Tuning a nanobody against a hemerythrin-like protein

The target is a hemerythrin-like domain-containing protein from Pseudomonadota. Its binding site is a helical surface where hydrophobic side chains lie among acidic and other polar ones.

Target sequence: MSAAPVSIAIFEFLDSTHQDIQDHVRQLHGLVDAIESDGLNAATRALARRVLNYFNTEARQHHLDEEKHIFPALLASQDAEVAQAAEHLIQDHGWLEENWIQIAPSLEAATNGNLWFDPAELRHALKVFEALYLDHILLEESLAYPEAKKRMKGIDTIGMGREMARRRVMAQDEVRALA

Starting nanobody: EVQLLESGGGLVQPGGSLRLSCAASVFSLRFNYMSWVRQAPGKGPEWVSGILGLLGTTYYADSVQGRFTISRDNSKNTLYLQMNSLRAEDTAVYYCARMSGPPALGRFDPNDVDSRGQGTLVTVSS

A model of the two together, with the target as the first chain:
């Protein structure tokens, strides 16, 4: 028997990140509601900055966590449904990131006190973004994560956690250097 | 091999209803962005309705909102379009399509299609 037990701490972290993403998607909808009701003020600008930063940083890191450590084994699966799901999930990361690139300028403007964008168009974009994320998370939690857990039984995941941590530190250093 | 097969088209009077079906093979509907696209004689393709993901979020063109309903049965790998209150301008060949990507601003581009079937003709005569 392998001396290193299978660690599920990585999946607990990934699951908690899914809750964070959903919380920030709800905050995005709340932001649009607040802008339409009250316009830009200190509270709505602060909320815009917080959500902008989250999707520019932590959400992107989450996609990398999965692409580096979770999806490769699923792509190699002899179960065609598992492999198809993994291919779809990788494609979804690309679409989620492209959708975010279209949304982010409006939030950046809001942080700077500028309402040159149409809140109604932003709301339509957010509905698509939300639908894509919720569907993506459901597929990950209902199929991809359970399948990955089976394949990681008896494997030492400490190296995966170290890579995830290092990548976040390097990304924070890059943001600090640009500021 | 045929990946998408539409059926259920026909001749109907204005105000009538039809239900279109699309049987998919070789891929799972739940992992794909699916739409109905129509093409009237002498015109370019027009996106009608779409559905995406496991949650089945639906989208409709303004011209059909409130009259058409897209749905699917993942266990049968079959997509449906319920068309009510049909009008002469709904006359077209209707295609079931696997879209290349998600909608933009709640709409799919009818030209961004990975695959489609041969279509089924709907004629609304007045």
């Amino acid at each position: 028997m392998s001396a290193a037990p299978v660690s599920i701490a990585i999946f607990e972290f990934l699951d908690s990140t899914h809750q964070d993403i959903q919380d920030h998607v709800r905050q995005l909808h709340g932001l649009v509601d607040a802008i339409e009701s009250d316009g830009l003020n200190a509270a709505t600008r602060a909320l815009a900055r917080r959500v902008l930063n989250y999707f520019n940083t932590e959400a992107r890191q989450h996609h990398l966590d999965e692409e580096k450590h979770i999806f490769p084994a699923l792509l190699a699966s002899q179960d065609a449904e598992v492999a198809q799901a993994a291919e779809h999930l990788i494609q979804d990361h690309g679409w989620l990131e492209e959708n975010w690139i279209q949304i982010a300028p409006s939030l950046e403007a809001a942080t700077n006190g500028n309402l040159w964008f149409d809140p109604a168009e932003l709301r339509h974009a957010l509905k698509v973004f939300e639908a894509l994320y919720l569907d993506h998370i459901l597929l990950e939690e209902s199929l991809a994560y359970p399948e990955a857990k089976k394949r990681m039984k008896g494997i030492d995941t400490i190296g995966m956690g170290r890579e995830m941590a290092r990548r976040r530190v390097m990304a924070q250093d890059e943001v600090r250097a640009l500021a | 091999e045929v990946q998408l097969l539409e059926s259920g088209g026909g001749l109907v009077q204005p105000g009538g209803s039809l239900r279109l079906s699309c049987a998919a093979s070789v891929f799972s509907l739940r992992f794909n962005y699916m739409s109905w696209v129509r093409q009237a004689p002498g015109k370019g393709p027009e996106w009608v309705s779409g559905i995406l993901g496991l949650l089945g979020t639906t989208y409709y063109a303004d011209s059909v909102q409130g009259r058409f309903t897209i749905s699917r049965d993942n266990s049968k790998n079959t997509l449906y379009l319920q068309m009510n209150s049909l009008r002469a301008e709904d006359t077209a060949v209707y295609y079931c399509a696997r879209m290349s990507g998600p909608p933009a601003l709640g709409r799919f581009d009818p030209n961004d299609v990975d695959s489609r079937g041969q279509g089924t003709l709907v004629t609304v005569s007045s």

All structures and outcomes here come from computational predictions of the interface, not from measurement. Residues are numbered sequentially along each chain, without an antibody numbering scheme.

At the start, the binder's CDR1 loop lies along the target's Glu81 to Trp95, CDR2 sits around its Asp135, and CDR3 reaches its Trp95, Ala125, Val128 and Leu132. Each candidate is built from and compared with the parent, the best design so far.

The first candidate carries p.Phe27Leu in CDR1: a probable wash for predicted binding. The binder's Phe27 has no stable contact with the target, and leucine only grazes the target's Gln84. Binder Leu52 gains a contact with target Leu132, but to no clear benefit, and the parent stays.

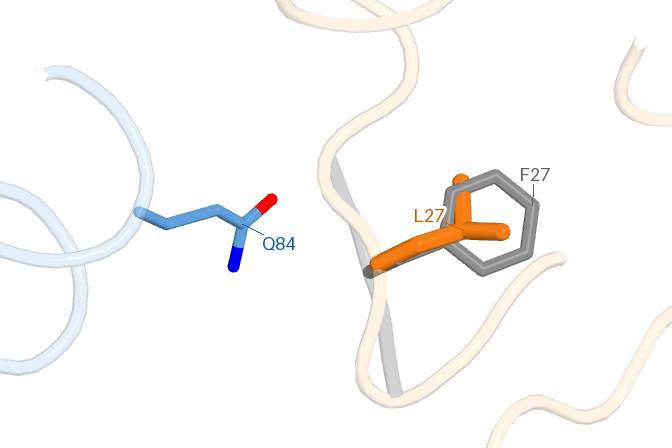
The p.Phe27Leu edit beside target Gln84, with the old side chain in gray, the new one in orange and the target in blue. In every panel, a dashed line is a polar contact in that particular model; a bond that most other predictions lack is treated as absent in the text.

In a phrase, the prediction for p.Phe31Thr, also in CDR1, is far worse. The binder's Phe31 rests against the target's Glu81, Gln84, Ala85, His88 and Leu139, with a backbone hydrogen bond to His88. With threonine, the nanobody cannot be placed reliably. A small polar side chain probably cannot cover the surface that the aromatic ring spans.

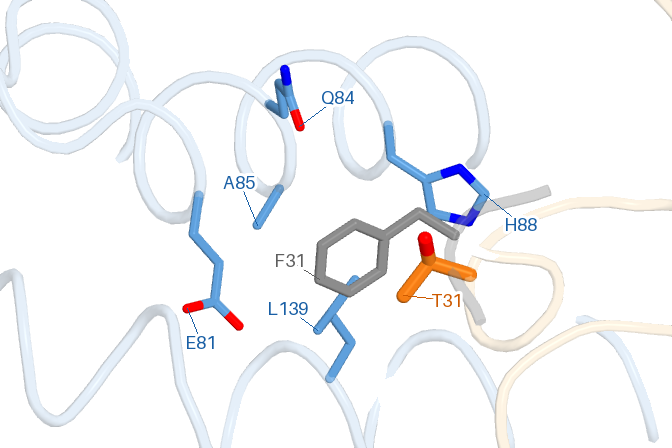
The p.Phe31Thr edit with target Glu81, Gln84, Ala85, His88 and Leu139.

Built from the same parent, p.Tyr33Gln/p.Leu55Gln is predicted to be the weaker binder. In CDR1, Tyr33 lies against the target's His88, Trp95 and Leu132 and hydrogen-bonds to Asp92. In CDR2, Leu55 meets the target's Leu134, Asp135 and Leu138, with a backbone hydrogen bond to Asp135. Polar glutamines plausibly suit these partly hydrophobic patches less well, but the candidate's placement is uncertain and neither edit can be blamed alone.

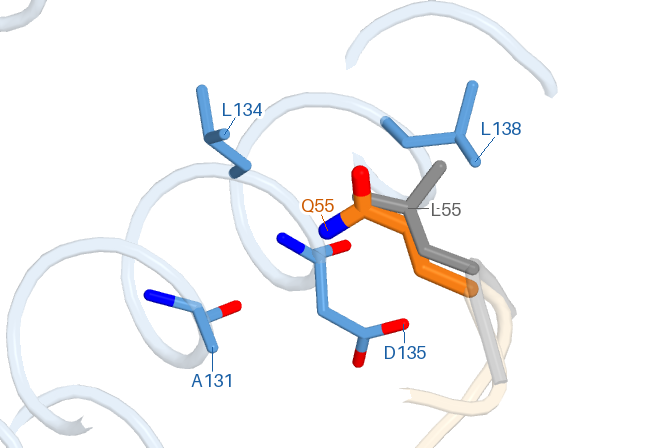
The p.Leu55Gln edit with target Ala131, Leu134, Asp135 and Leu138.

Next is p.Arg30Gly/p.Gly106Phe: a probable impairment of modelled binding. The first edit removes the CDR1 arginine that forms a salt bridge with the target's Glu81. The second puts a bulky ring in CDR3, where glycine only brushes the target's Val128. No dependable arrangement of the complex emerges, so the cost could lie in the lost charge, the added bulk or both.

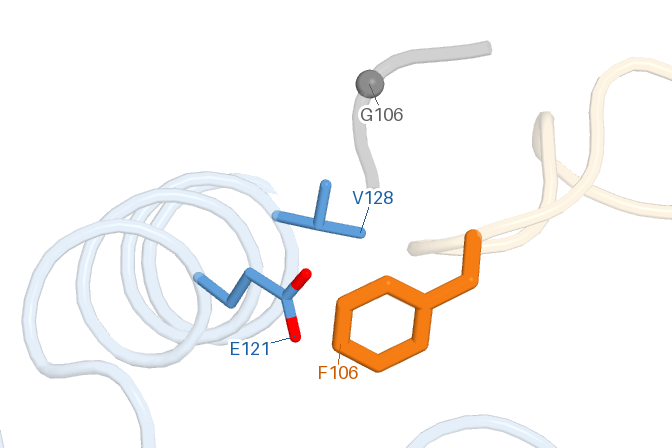
The p.Gly106Phe edit, laid onto the parent's pose, with target Glu121 and Val128.

For p.Ser28Leu in CDR1, the one-word prediction is better. Serine scarcely reaches the target's Gln84, whereas leucine settles against both Glu81 and Gln84 and gains a backbone hydrogen bond to Gln84. Glutamate and glutamine have nonpolar carbons behind their polar tips, and leucine probably makes use of these while steadying the loop. This candidate becomes the parent.

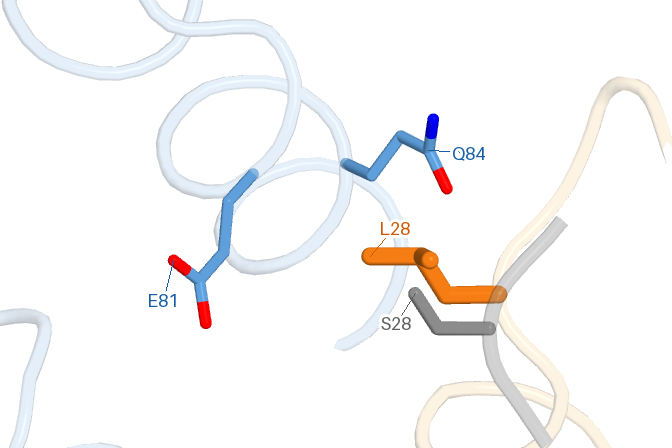
The p.Ser28Leu edit with target Glu81 and Gln84.

Made from that new parent, p.Leu28His/p.Leu54Lys is expected to bind more weakly. Histidine gives up Leu28's packing and hydrogen bond, leaving a faint touch on the target's Gln84. In CDR2, Lys54 keeps leucine's backbone hydrogen bond to target Asp135 and its contacts with Leu138 and Leu139. The binder's Tyr33 also trades target Trp95 for Leu132. The contacts point toward position 28, although a cost from the lysine cannot be excluded.

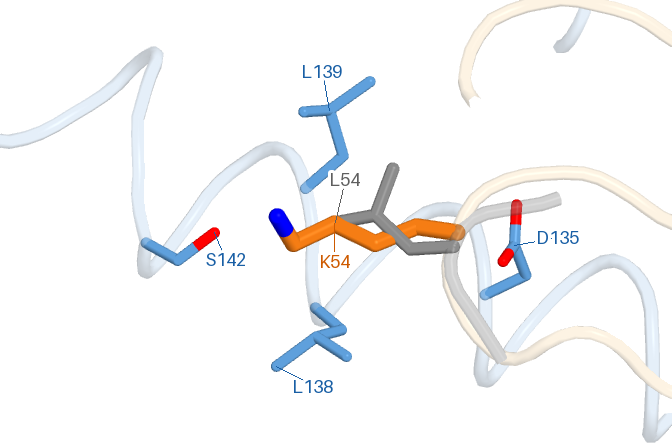
The p.Leu54Lys edit with target Asp135, Leu138, Leu139 and Ser142.

Now take p.Leu28Thr alone: a probable impairment, by computation. Like histidine, threonine loses the target's Glu81 and the hydrogen bond to Gln84, which it merely skims, and binder Tyr33 again shifts from target Trp95 to Leu132. Serine, histidine and threonine all fail to make leucine's contacts, which suggests that this position needs a nonpolar side chain with some reach.

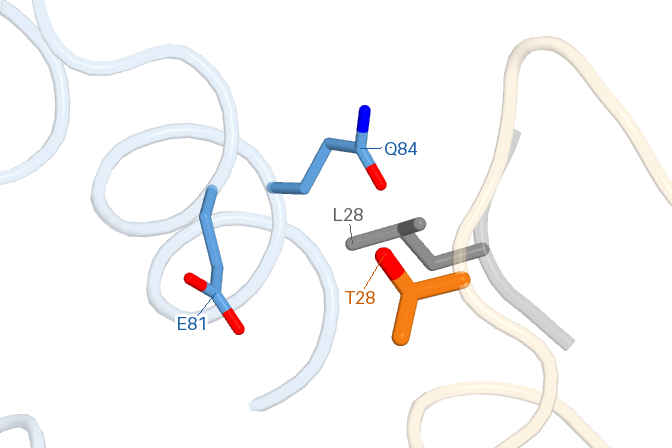
The p.Leu28Thr edit with target Glu81 and Gln84.

Summed up briefly, the forecast for p.Phe31Val/p.Ser100Gly is much worse. Valine retains the backbone hydrogen bond to target His88 and the contact with Leu139, but loses the ring's packing against Glu81, Gln84, Ala85 and His88. Binder Leu28 also slips off target Gln84, while binder Tyr33 picks up target Leu132. In CDR3, position 100 hardly meets the target's Trp95 before or after. The missing ring is the likelier cause, though the pair does not isolate it.

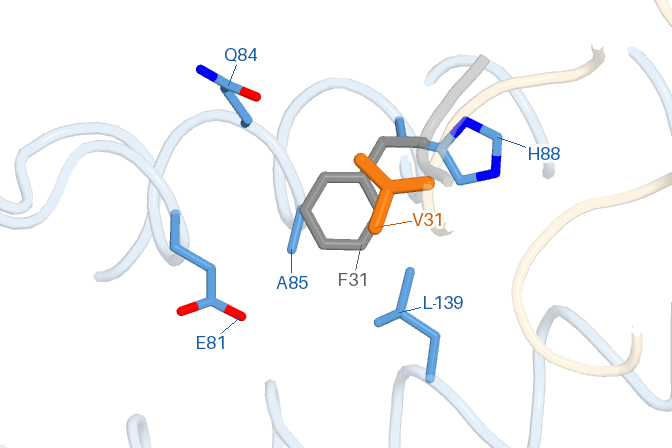
The p.Phe31Val edit with target Glu81, Gln84, Ala85, His88 and Leu139.

The p.Phe31Thr edit returns, now on the parent carrying Leu28, and is predicted to give a far weaker binder. The ring's contacts around the target's Ala85 and His88 are removed, and again the complex has no trustworthy arrangement. Better packing nearby in CDR1 apparently cannot make up for the phenylalanine.

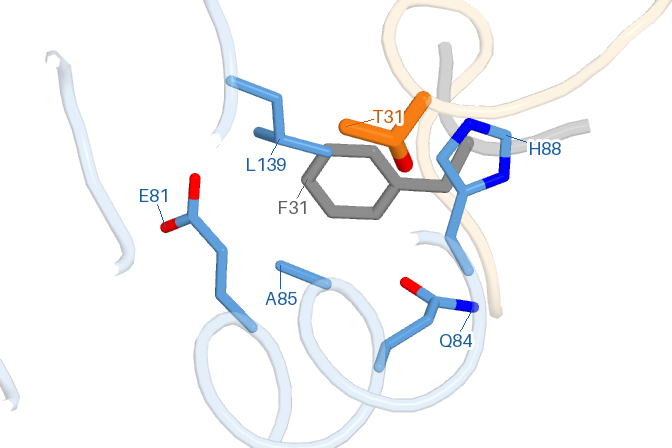
The p.Phe31Thr edit among target Glu81, Gln84, Ala85, His88 and Leu139.

In CDR3, consider p.Pro102Trp: a probable loss of predicted affinity. Proline fits against the target's Trp95 and Leu132. Tryptophan leaves both for Val128, and the binder's Pro103 loses its own hold on that valine. A new contact between binder Leu52 and target Ala131 does not compensate. The indole seems too large for proline's place, showing how extra hydrophobic bulk can disturb a neighbor.

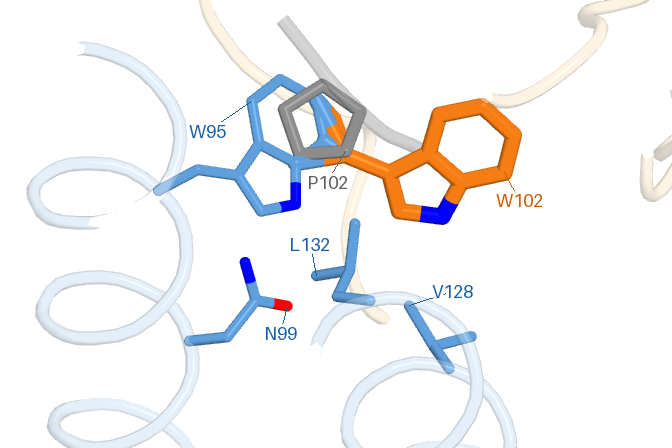
The p.Pro102Trp edit with target Trp95, Asn99, Val128 and Leu132.

One residue along, the computed verdict on p.Pro103Glu is far worse. The binder's Pro103 sits on the target's Val128, while glutamate finds no lasting partner. Binder Leu105 moves from target Ala125 to Val128, and binder Leu52 gains target Ala131. A carboxylate is a poor match for a valine surface, and losing proline's rigid backbone may also reshape the loop.

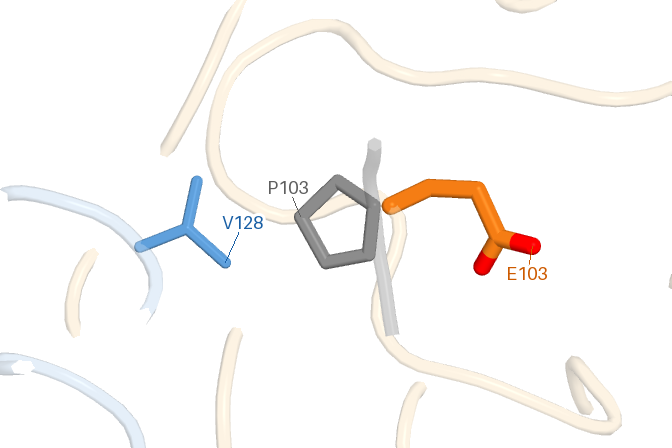
The p.Pro103Glu edit with target Val128.

The p.Pro102Ser candidate comes from the same parent and is modelled as the stronger binder. Serine stays against the target's Trp95 and adds a hydrogen bond to its Asn99, something proline's side chain cannot do. That bond appears to outweigh the loss of two packing contacts, one from this position to target Leu132 and one from binder Leu28 to target Gln84. Together with the tryptophan result, this suggests a tight space with a polar edge. Ser102 joins Leu28 in the parent.

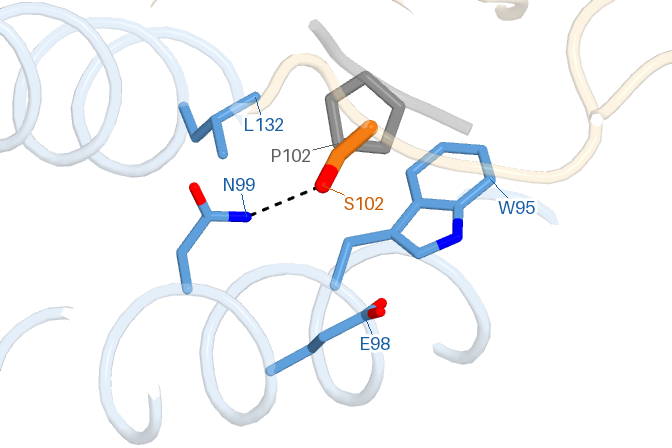
The p.Pro102Ser edit with target Trp95, Glu98, Asn99 and Leu132.

Then comes p.Gly56Ala/p.Gly106Gln: a probable improvement in predicted binding. Position 56 in CDR2 has no persistent target contact as either residue, and position 106 in CDR3 exchanges a glancing touch on target Val128 for one on Glu121. Elsewhere, binder Leu52 gains target Ala131 and binder Leu105 gains target Val128. The edited residues' own contacts do not explain the result, though replacing flexible glycines may settle the loops. Both edits pass into the parent, with neither credited alone.

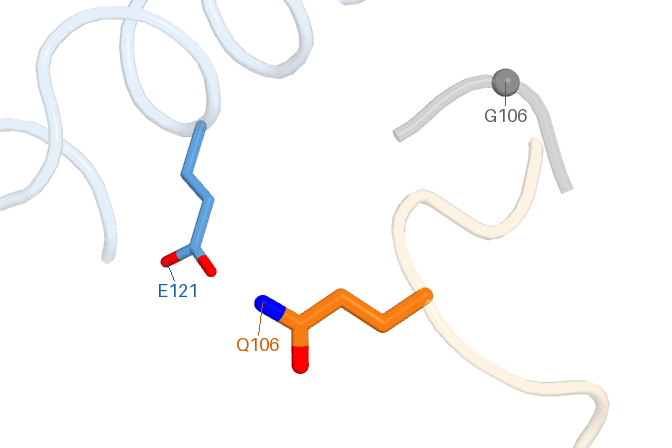
The p.Gly106Gln edit near target Glu121, with the old binder laid onto the new pose.

In a word, the expected effect of p.Val26Glu is neutral. In CDR1, Val26 makes a backbone hydrogen bond to the target's Gln84, and glutamate keeps only a marginal contact there. That bond seems to contribute little, or its loss is offset in a way the contacts do not show. The parent keeps valine.

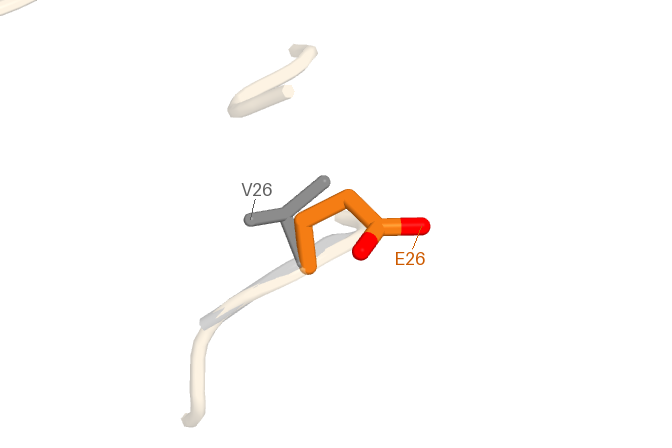
The p.Val26Glu edit, with no target residue close enough to be drawn.

Built on that parent, p.Pro103Met is predicted to bind far more weakly. Methionine lies against the target's Gln102 instead of Val128. The binder's Tyr33 loses target Trp95, its Leu105 loses target Ala125, and its Val26 loses the hydrogen bond to target Gln84. New contacts from binder Leu28 to target Gln84 and from binder Gln106 to target Val128 do not rescue it. Since both a charged and a hydrophobic replacement fare badly, proline's compact shape and constrained backbone are probably what count.

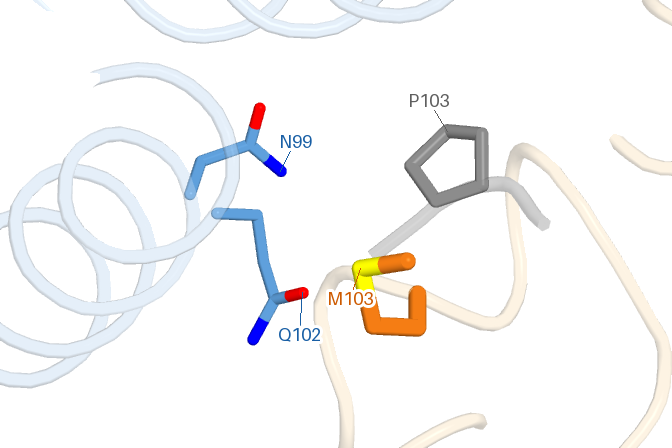
The p.Pro103Met edit near target Asn99 and Gln102, with the old binder laid onto the new pose.

The best design overall carries p.Ser28Leu/p.Gly56Ala/p.Pro102Ser/p.Gly106Gln. It is predicted to bind far better than the start, and its interface is modelled with confidence.

Final nanobody: EVQLLESGGGLVQPGGSLRLSCAASVFLLRFNYMSWVRQAPGKGPEWVSGILGLLATTYYADSVQGRFTISRDNSKNTLYLQMNSLRAEDTAVYYCARMSGSPALQRFDPNDVDSRGQGTLVTVSS

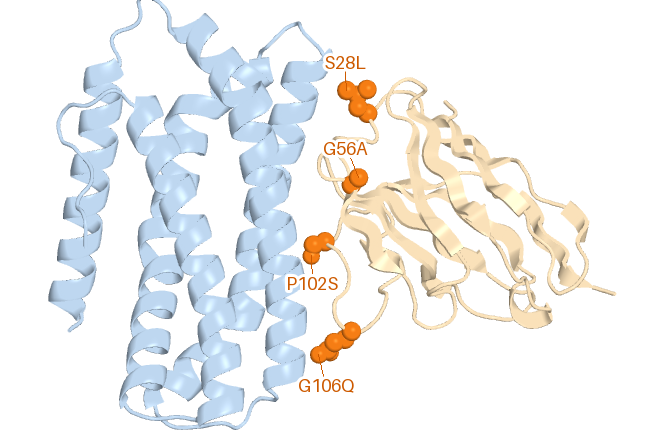
The whole final complex, with the target in pale blue, the binder in pale orange and the side chains that differ from the start as orange spheres.

Against this target, the predictions favor a binder anchored by an aromatic Phe31 beside the target's Ala85, His88 and Leu139, and by a rigid Pro103 on its Val128. They also favor leucine at binder position 28, against target Glu81 and Gln84, and a small hydrogen-bonding residue at 102. In the final model, that serine bonds to target Asn99 and touches both Trp95 and Leu132.

Around these positions, the favored binder keeps Arg30 paired with target Glu81 and Tyr33 on target Trp95. Its leucines at 52, 54, 55 and 105 cover the target's helical face from His124 to Leu139, although no candidate tests any of these supporting residues alone. Binder Ala56 and Gln106 are favored as a pair.

The predictions argue most strongly against shrinking binder residue 31 or replacing the proline at 103. They also disfavor short or polar side chains at 28 and a bulky ring at 102.